The target was a DUF559 domain-containing protein.

Target sequence: MTLPEVLLWQLLKSRPTGLKFRKQHPIGDLVADFYCDATKTVIEVDGVVHDLGTQPESDLKRDTVLRARGYRVVRIPAVEVLRDPTAMVEAILAACHSAPPPSALRAATSPGGGGS

Starting nanobody sequence: QVQLVESGGGLVQAGGSLRLSCAVSGRTDYIYAIGWFRQAPGKEREFVATIRRRDGSTLYADSVKGRFTISRDTAKNMVFLQMNSLKIEDTALYYCAVNTIYLDTPSENQKIYNYWGQGTQVTVSS

Backbone model:
């Protein structure tokens, strides 16, 4: 684990708000940096600094697969964890407690006539 | 490492308009959304509006829909809140806030926003 991941784990392992987190959790062919099963939330710590305007297609594909399986994806910049790991845990917990994307709608949720 | 400076607050009569500005500087490459929150005396801070950096999609609190418009100038790293048809209940300290966490959908939860400005006061008089 990288230093940002160690810092996050030190806080997440205490089960903040009662949520249990797992580290380095396998999901099919993928390994999530952290995972909360109760909320089906995958947490990824991004160490790459400057491609935010052009996210790699593999990240988009990975996120799409995870969402289709009912997982929520949260991505956190490593530099923000280093700066204030407590604030990042607060944000992770807030994301975990949000209403999940409606995976129960099974990709039929994108009606073609939904526009303005 | 993100700095936020709000401006444009002031005293305005009910029915009037104000435009708030938020200048964002520092490490802006991690920004996913920029939003506005407000806090009236004796009340909890509440969500007003947010705009997602990547596609410009917006989310508004029900209490401001149709009256407030959030917009951005990506070239200048600025976000604006145009407030029309102001009401006395819009009186509050208005905060600009930045979300550096990628989420699947825009969020109104203030805990997701990890950088905050000092706030600019908006006072609406009768």
């Amino acid at each position: 684990m990288t230093l940002p991941e160690v810092l996050l784990w030190q806080l997440l392992k205490s089960r903040p708000t009662g949520l249990k987190f797992r580290k380095q959790h396998p999901i099919g062919d993928l390994v999530a940096d952290f995972y909360c099963d109760a909320t089906k939330t995958v947490i990824e710590v991004d160490g790459v600094v400057h491609d935010l305007g052009t996210q790699p297609e593999s990240d988009l594909k990975r996120d799409t697969v995870l969402r289709a399986r009912g997982y929520r994806v949260v991505r956190i910049p490593a530099v923000e964890v280093l700066r204030d790991p407590t604030a990042m845990v607060e944000a992770i917990l807030a994301a975990c407690h949000s209403a999940p994307p409606p995976s129960a709608l099974r990709a039929a949720t994108s009606p073609g006539g939904g526009g303005s | 490492q993100v700095q936020l400076v709000e401006s444009g607050g002031g005293l305005v009569q009910a029915g009037g308009s104000l435009r708030l500005s938020c200048a964002v500087s520092g490490r802006t490459d991690y920004i996913y959304a920029i939003g506005w929150f407000r806090q009236a005396p004796g009340k909890e801070r509440e969500f007003v509006a947010t705009i997602r950096r990547r596609d410009g999609s917006t989310l508004y609190a029900d209490s401001v829909k149709g009256r407030f418009t959030i917009s951005r100038d990506t070239a200048k790293n600025m976000v604006f809140l145009q407030m029309n048809s102001l009401k006395i209940e819009d009186t509050a300290l208005y905060y600009c806030a930045v979300n550096t966490i990628y989420l699947d959908t825009p969020s109104e939860n203030q805990k997701i926003y990890n950088y905050w400005g000092q706030g600019t006061q908006v006072t609406v008089s009768s």

All structures were predicted, and every verdict on binding was computed from them rather than measured.

D104G/N114A (nanobody numbered sequentially): predicted binding deteriorated versus the starting design, the first parent sequence. In CDR3, binder D104 had formed a salt bridge with target R67 and a hydrogen bond to the backbone of target V73. Binder N114 had hydrogen-bonded to target E80 and rested against target M88. Glycine and alanine kept none of these interactions, and binder I112 also lost its contact with target A94. The stripped polar contacts probably mattered, but neither substitution could be blamed alone.

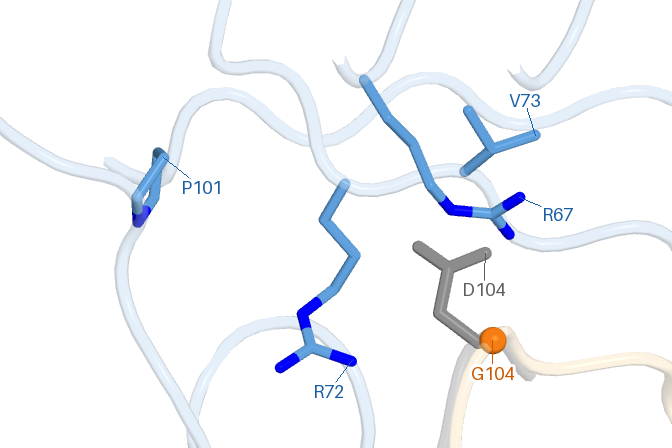
D104G near target R67 and V73, with the old side chain gray, the new one orange and target residues blue. These views use one predicted model apiece and draw its polar contacts as dashes; the text goes by what most predictions agree on, which may be fewer bonds.

Carrying Y32K/K111Y, the binder was predicted to be severely impaired relative to the parent sequence. Binder Y32 in CDR1 had only grazed target D46, and binder K111 in CDR3 had only grazed target E90, A91 and A94. The candidate could not be placed reliably on the target, and such light contacts did not explain so large a loss.

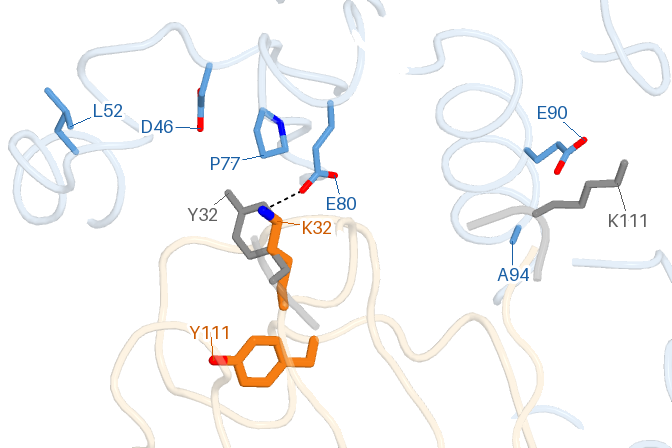
Y32K/K111Y with target D46, E90 and A94.

D104E left the modelled strength of the interaction about the same. Glutamate kept the salt bridge and packing with target R67 but gave up the hydrogen bond to the target V73 backbone, suggesting that this bond was dispensable. The parent sequence was retained, as it was after every tie or loss.

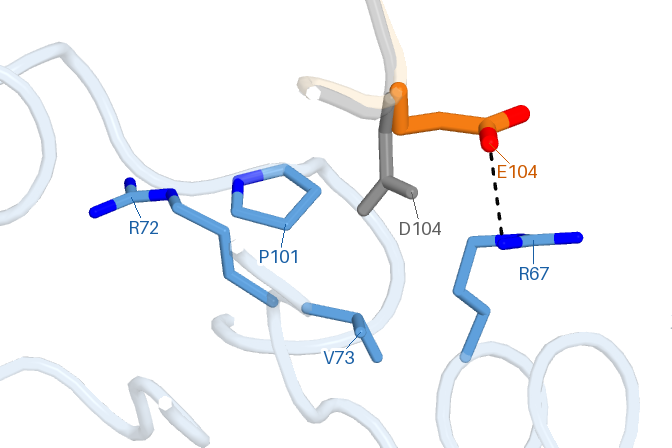
D104E beside target R67, R72 and V73.

Following Y30D/Y102S, the target was expected to be bound about as well as by the parent sequence. In CDR1, binder Y30 had lain against target P77 and V79, whereas aspartate reached only the proline. In CDR3, serine preserved both the packing and the backbone-to-backbone hydrogen bond with target R75. A bond between main chains needs no aromatic ring, which may explain the tolerance there.

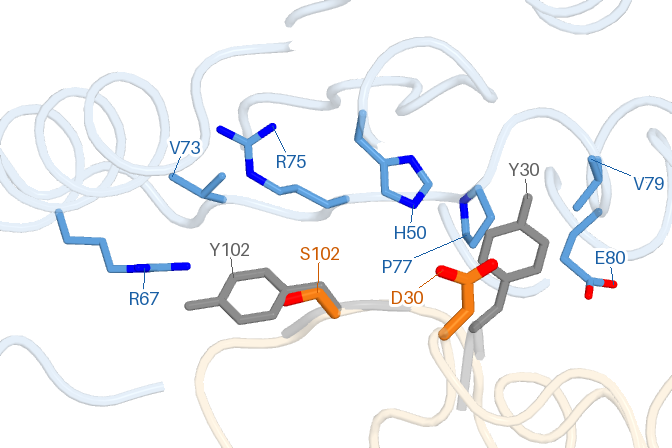
Y30D/Y102S with target R75, P77 and V79.

D29E rendered the binder no more or less sticky in the prediction. This CDR1 aspartate had merely brushed target H50, and glutamate found no lasting partner, so there was apparently little to lose.

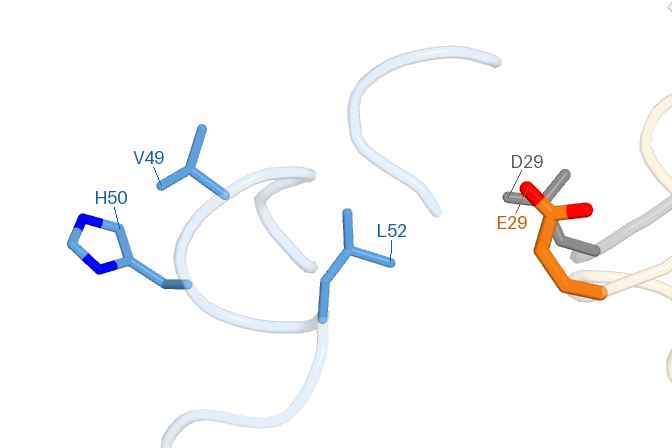
D29E with target V49, H50 and L52.

The Y30W candidate's computed binding paralleled that of the parent sequence. Tryptophan covered target P77 and V79 just as tyrosine had, and the larger ring brought no evident benefit.

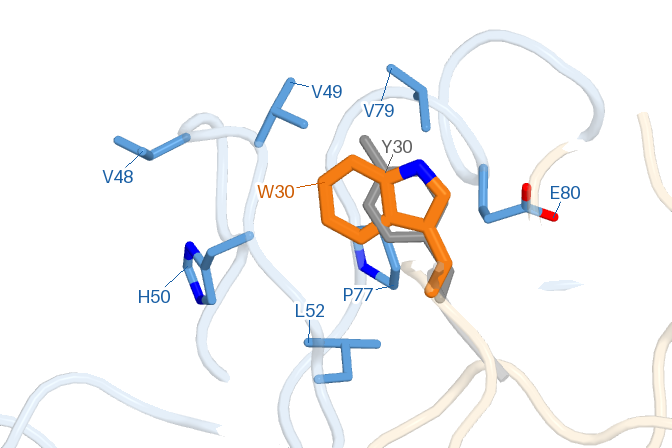
Y30W with target P77, V79 and E80.

Y102Q: predicted binding improved, and this candidate became the parent sequence. Glutamine made the same backbone hydrogen bond and packing with target R75 as tyrosine, so the contacts did not explain the gain. A flexible, neutral polar side chain may simply have suited the arginine's surroundings better.

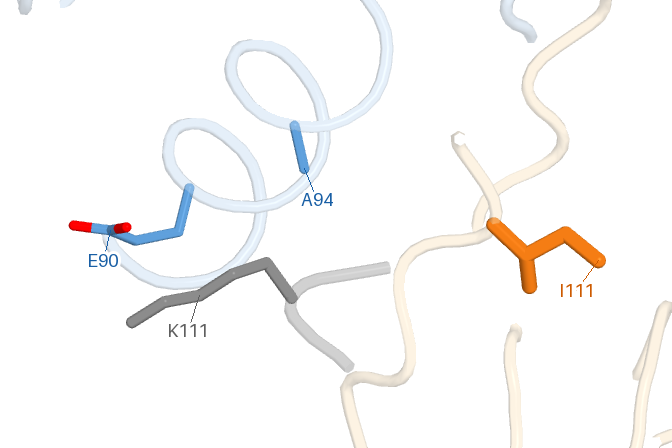
K111I laid onto the earlier design's pose, with target E90 and A94.

Correction of order: the K111I candidate came just before Y102Q, and was predicted to bind far worse than the starting design, then still the parent sequence. Lysine had made only glancing contact with target E90, A91 and A94, yet isoleucine left no dependable binding arrangement. Both candidates that replaced this lysine fared badly, suggesting that its charge near target E90, or its influence on CDR3 shape, mattered. Y102Q alone was therefore carried forward.

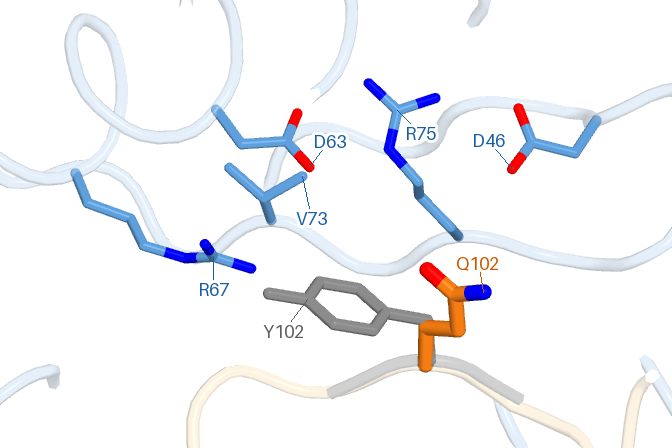
Y102Q with target D46, D63 and R75.

R54S left the predicted interaction essentially unchanged. Neither arginine nor serine at this CDR2 position kept up any contact with the target, consistent with a site outside the interface.

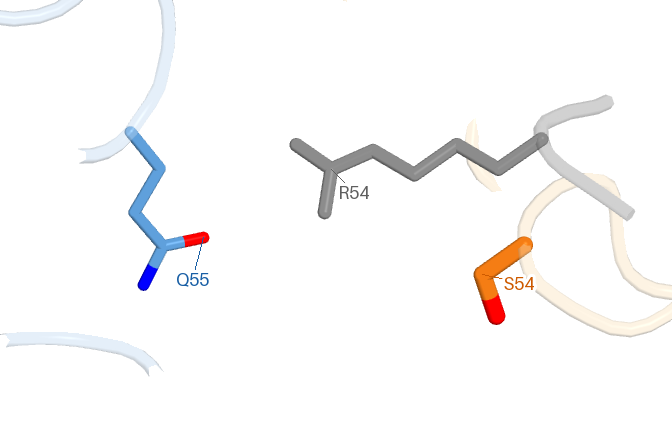
R54S with target Q55.

Following T100V, the target was expected to be bound better than by the parent sequence, and the substitution was kept. Threonine in CDR3 had leaned on target E80, while valine also reached target P77. Exchanging a hydroxyl for a methyl group preserved the branched shape and plausibly suited the nonpolar proline ring. The gain came although binder N114 lost its hydrogen bond to target E80.

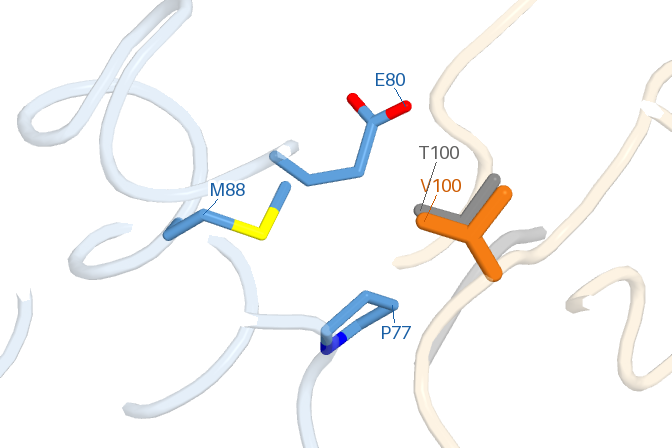
T100V with target P77, E80 and M88.

D104E/T105E made the modelled binder stickier, and both substitutions entered the parent sequence. Binder E104 still lay against target R67 but lacked the aspartate's salt bridge. Instead it met target P101 and hydrogen-bonded to both the backbone and side chain of target S103. Binder E105 rested on target P102, where threonine had had no stable partner. The longer side chains seemed to extend the interface. D104E alone had been neutral, but in an earlier background, so the credit could not be divided.

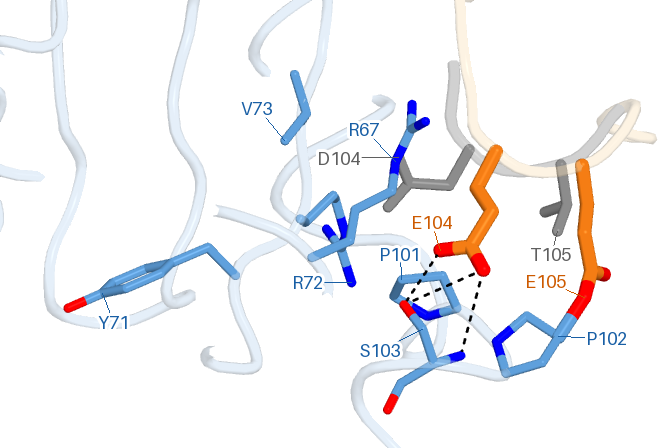
D104E/T105E with target R67, P101, P102 and S103.

The D29E/I112V candidate's predicted binding matched that of the parent sequence. Binder position 29 had no persistent contact with either side chain. In CDR3, binder I112 had sat against target A94 and A95, whereas the shorter valine only skimmed target A91 and A94. Binder Y30 also lost its hydrogen bond and packing with target E80. The contacts did not explain why these losses cost so little.

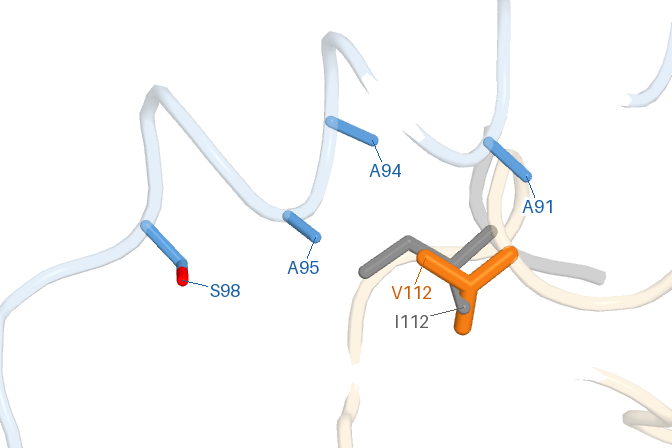
I112V with target A91, A94 and A95.

L103P: computed binding deteriorated sharply versus the parent sequence. The CDR3 leucine had nestled against target V74, while proline made only faint contact with target V73, V74 and A95. Proline restricts the backbone and lacks an amide hydrogen, so it may have distorted this stretch as well as removing hydrophobic packing. A new contact between binder E104 and target R72 did not compensate.

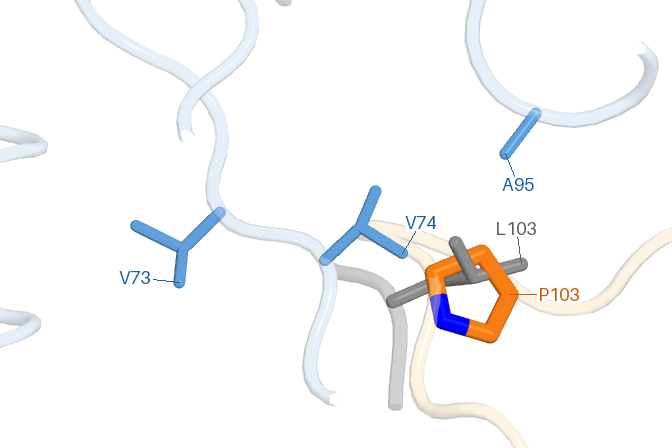
L103P with target V73, V74 and A95.

Carrying N114L, the binder was about unchanged in predicted binding. Asparagine had touched target M88, and leucine touched target A87 instead, while binder D29 gained a contact with target V49. With the asparagine's hydrogen bond already gone, this looked like an even trade of packing.

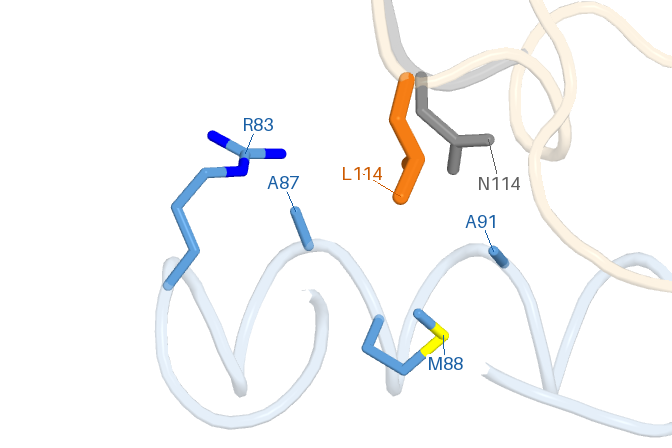
N114L with target R83, A87 and M88.

V100I/Q102K weakened the predicted interaction relative to the parent sequence. Binder V100 had by then contacted target P77, E80 and M88, and isoleucine lost the proline. Binder K102 kept the backbone hydrogen bond and packing with target R75, but the binder shifted and its E104 lost contact with target P101. Extra bulk at binder position 100, or a positive charge beside the target arginine, could have been responsible, but the two were not tested separately.

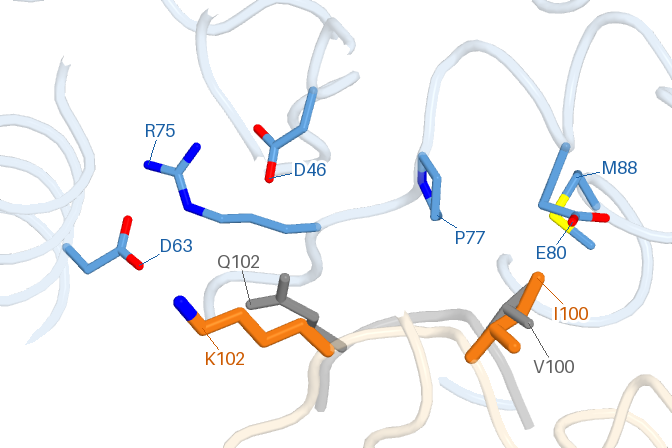
V100I/Q102K with target R75, P77, E80 and M88.

The best design carried T100V/Y102Q/D104E/T105E. It was predicted to bind far better than the starting nanobody, with a confidently modelled interface.

Final sequence: QVQLVESGGGLVQAGGSLRLSCAVSGRTDYIYAIGWFRQAPGKEREFVATIRRRDGSTLYADSVKGRFTISRDTAKNMVFLQMNSLKIEDTALYYCAVNVIQLEEPSENQKIYNYWGQGTQVTVSS

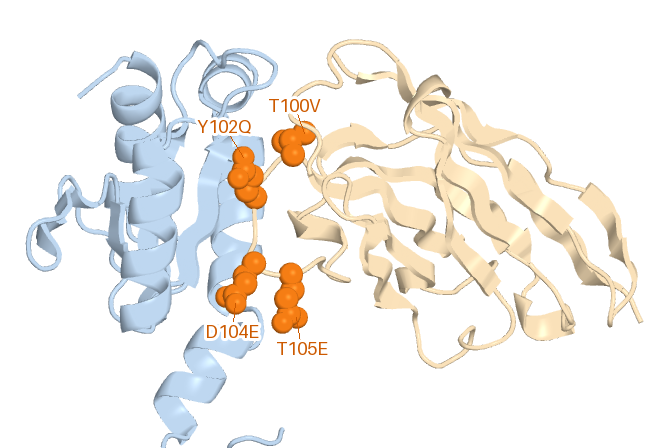
The final complex, with the target pale blue, the binder pale orange and the side chains of T100V/Y102Q/D104E/T105E as orange spheres.

For this target, the predictions favored an interface carried by binder CDR3 positions 100 to 105. Its nonpolar part comprised a compact valine at 100 against target P77, E80 and M88, isoleucine at 101 against target I76 and A91, and leucine at 103 against target V74. Its polar part comprised a neutral glutamine at 102, backbone-paired with target R75, and glutamates at 104 and 105 that together reached target P101 to S103. Binder Y30 and Y115 added hydrogen bonds to target E80, while binder positions 29, 30, 54, 112 and 114 tolerated some change. The predictions argued against proline at binder position 103, replacing binder K111 with a hydrophobic residue, trimming binder positions 104 and 114 together, and combining more bulk at binder position 100 with a positive charge at 102.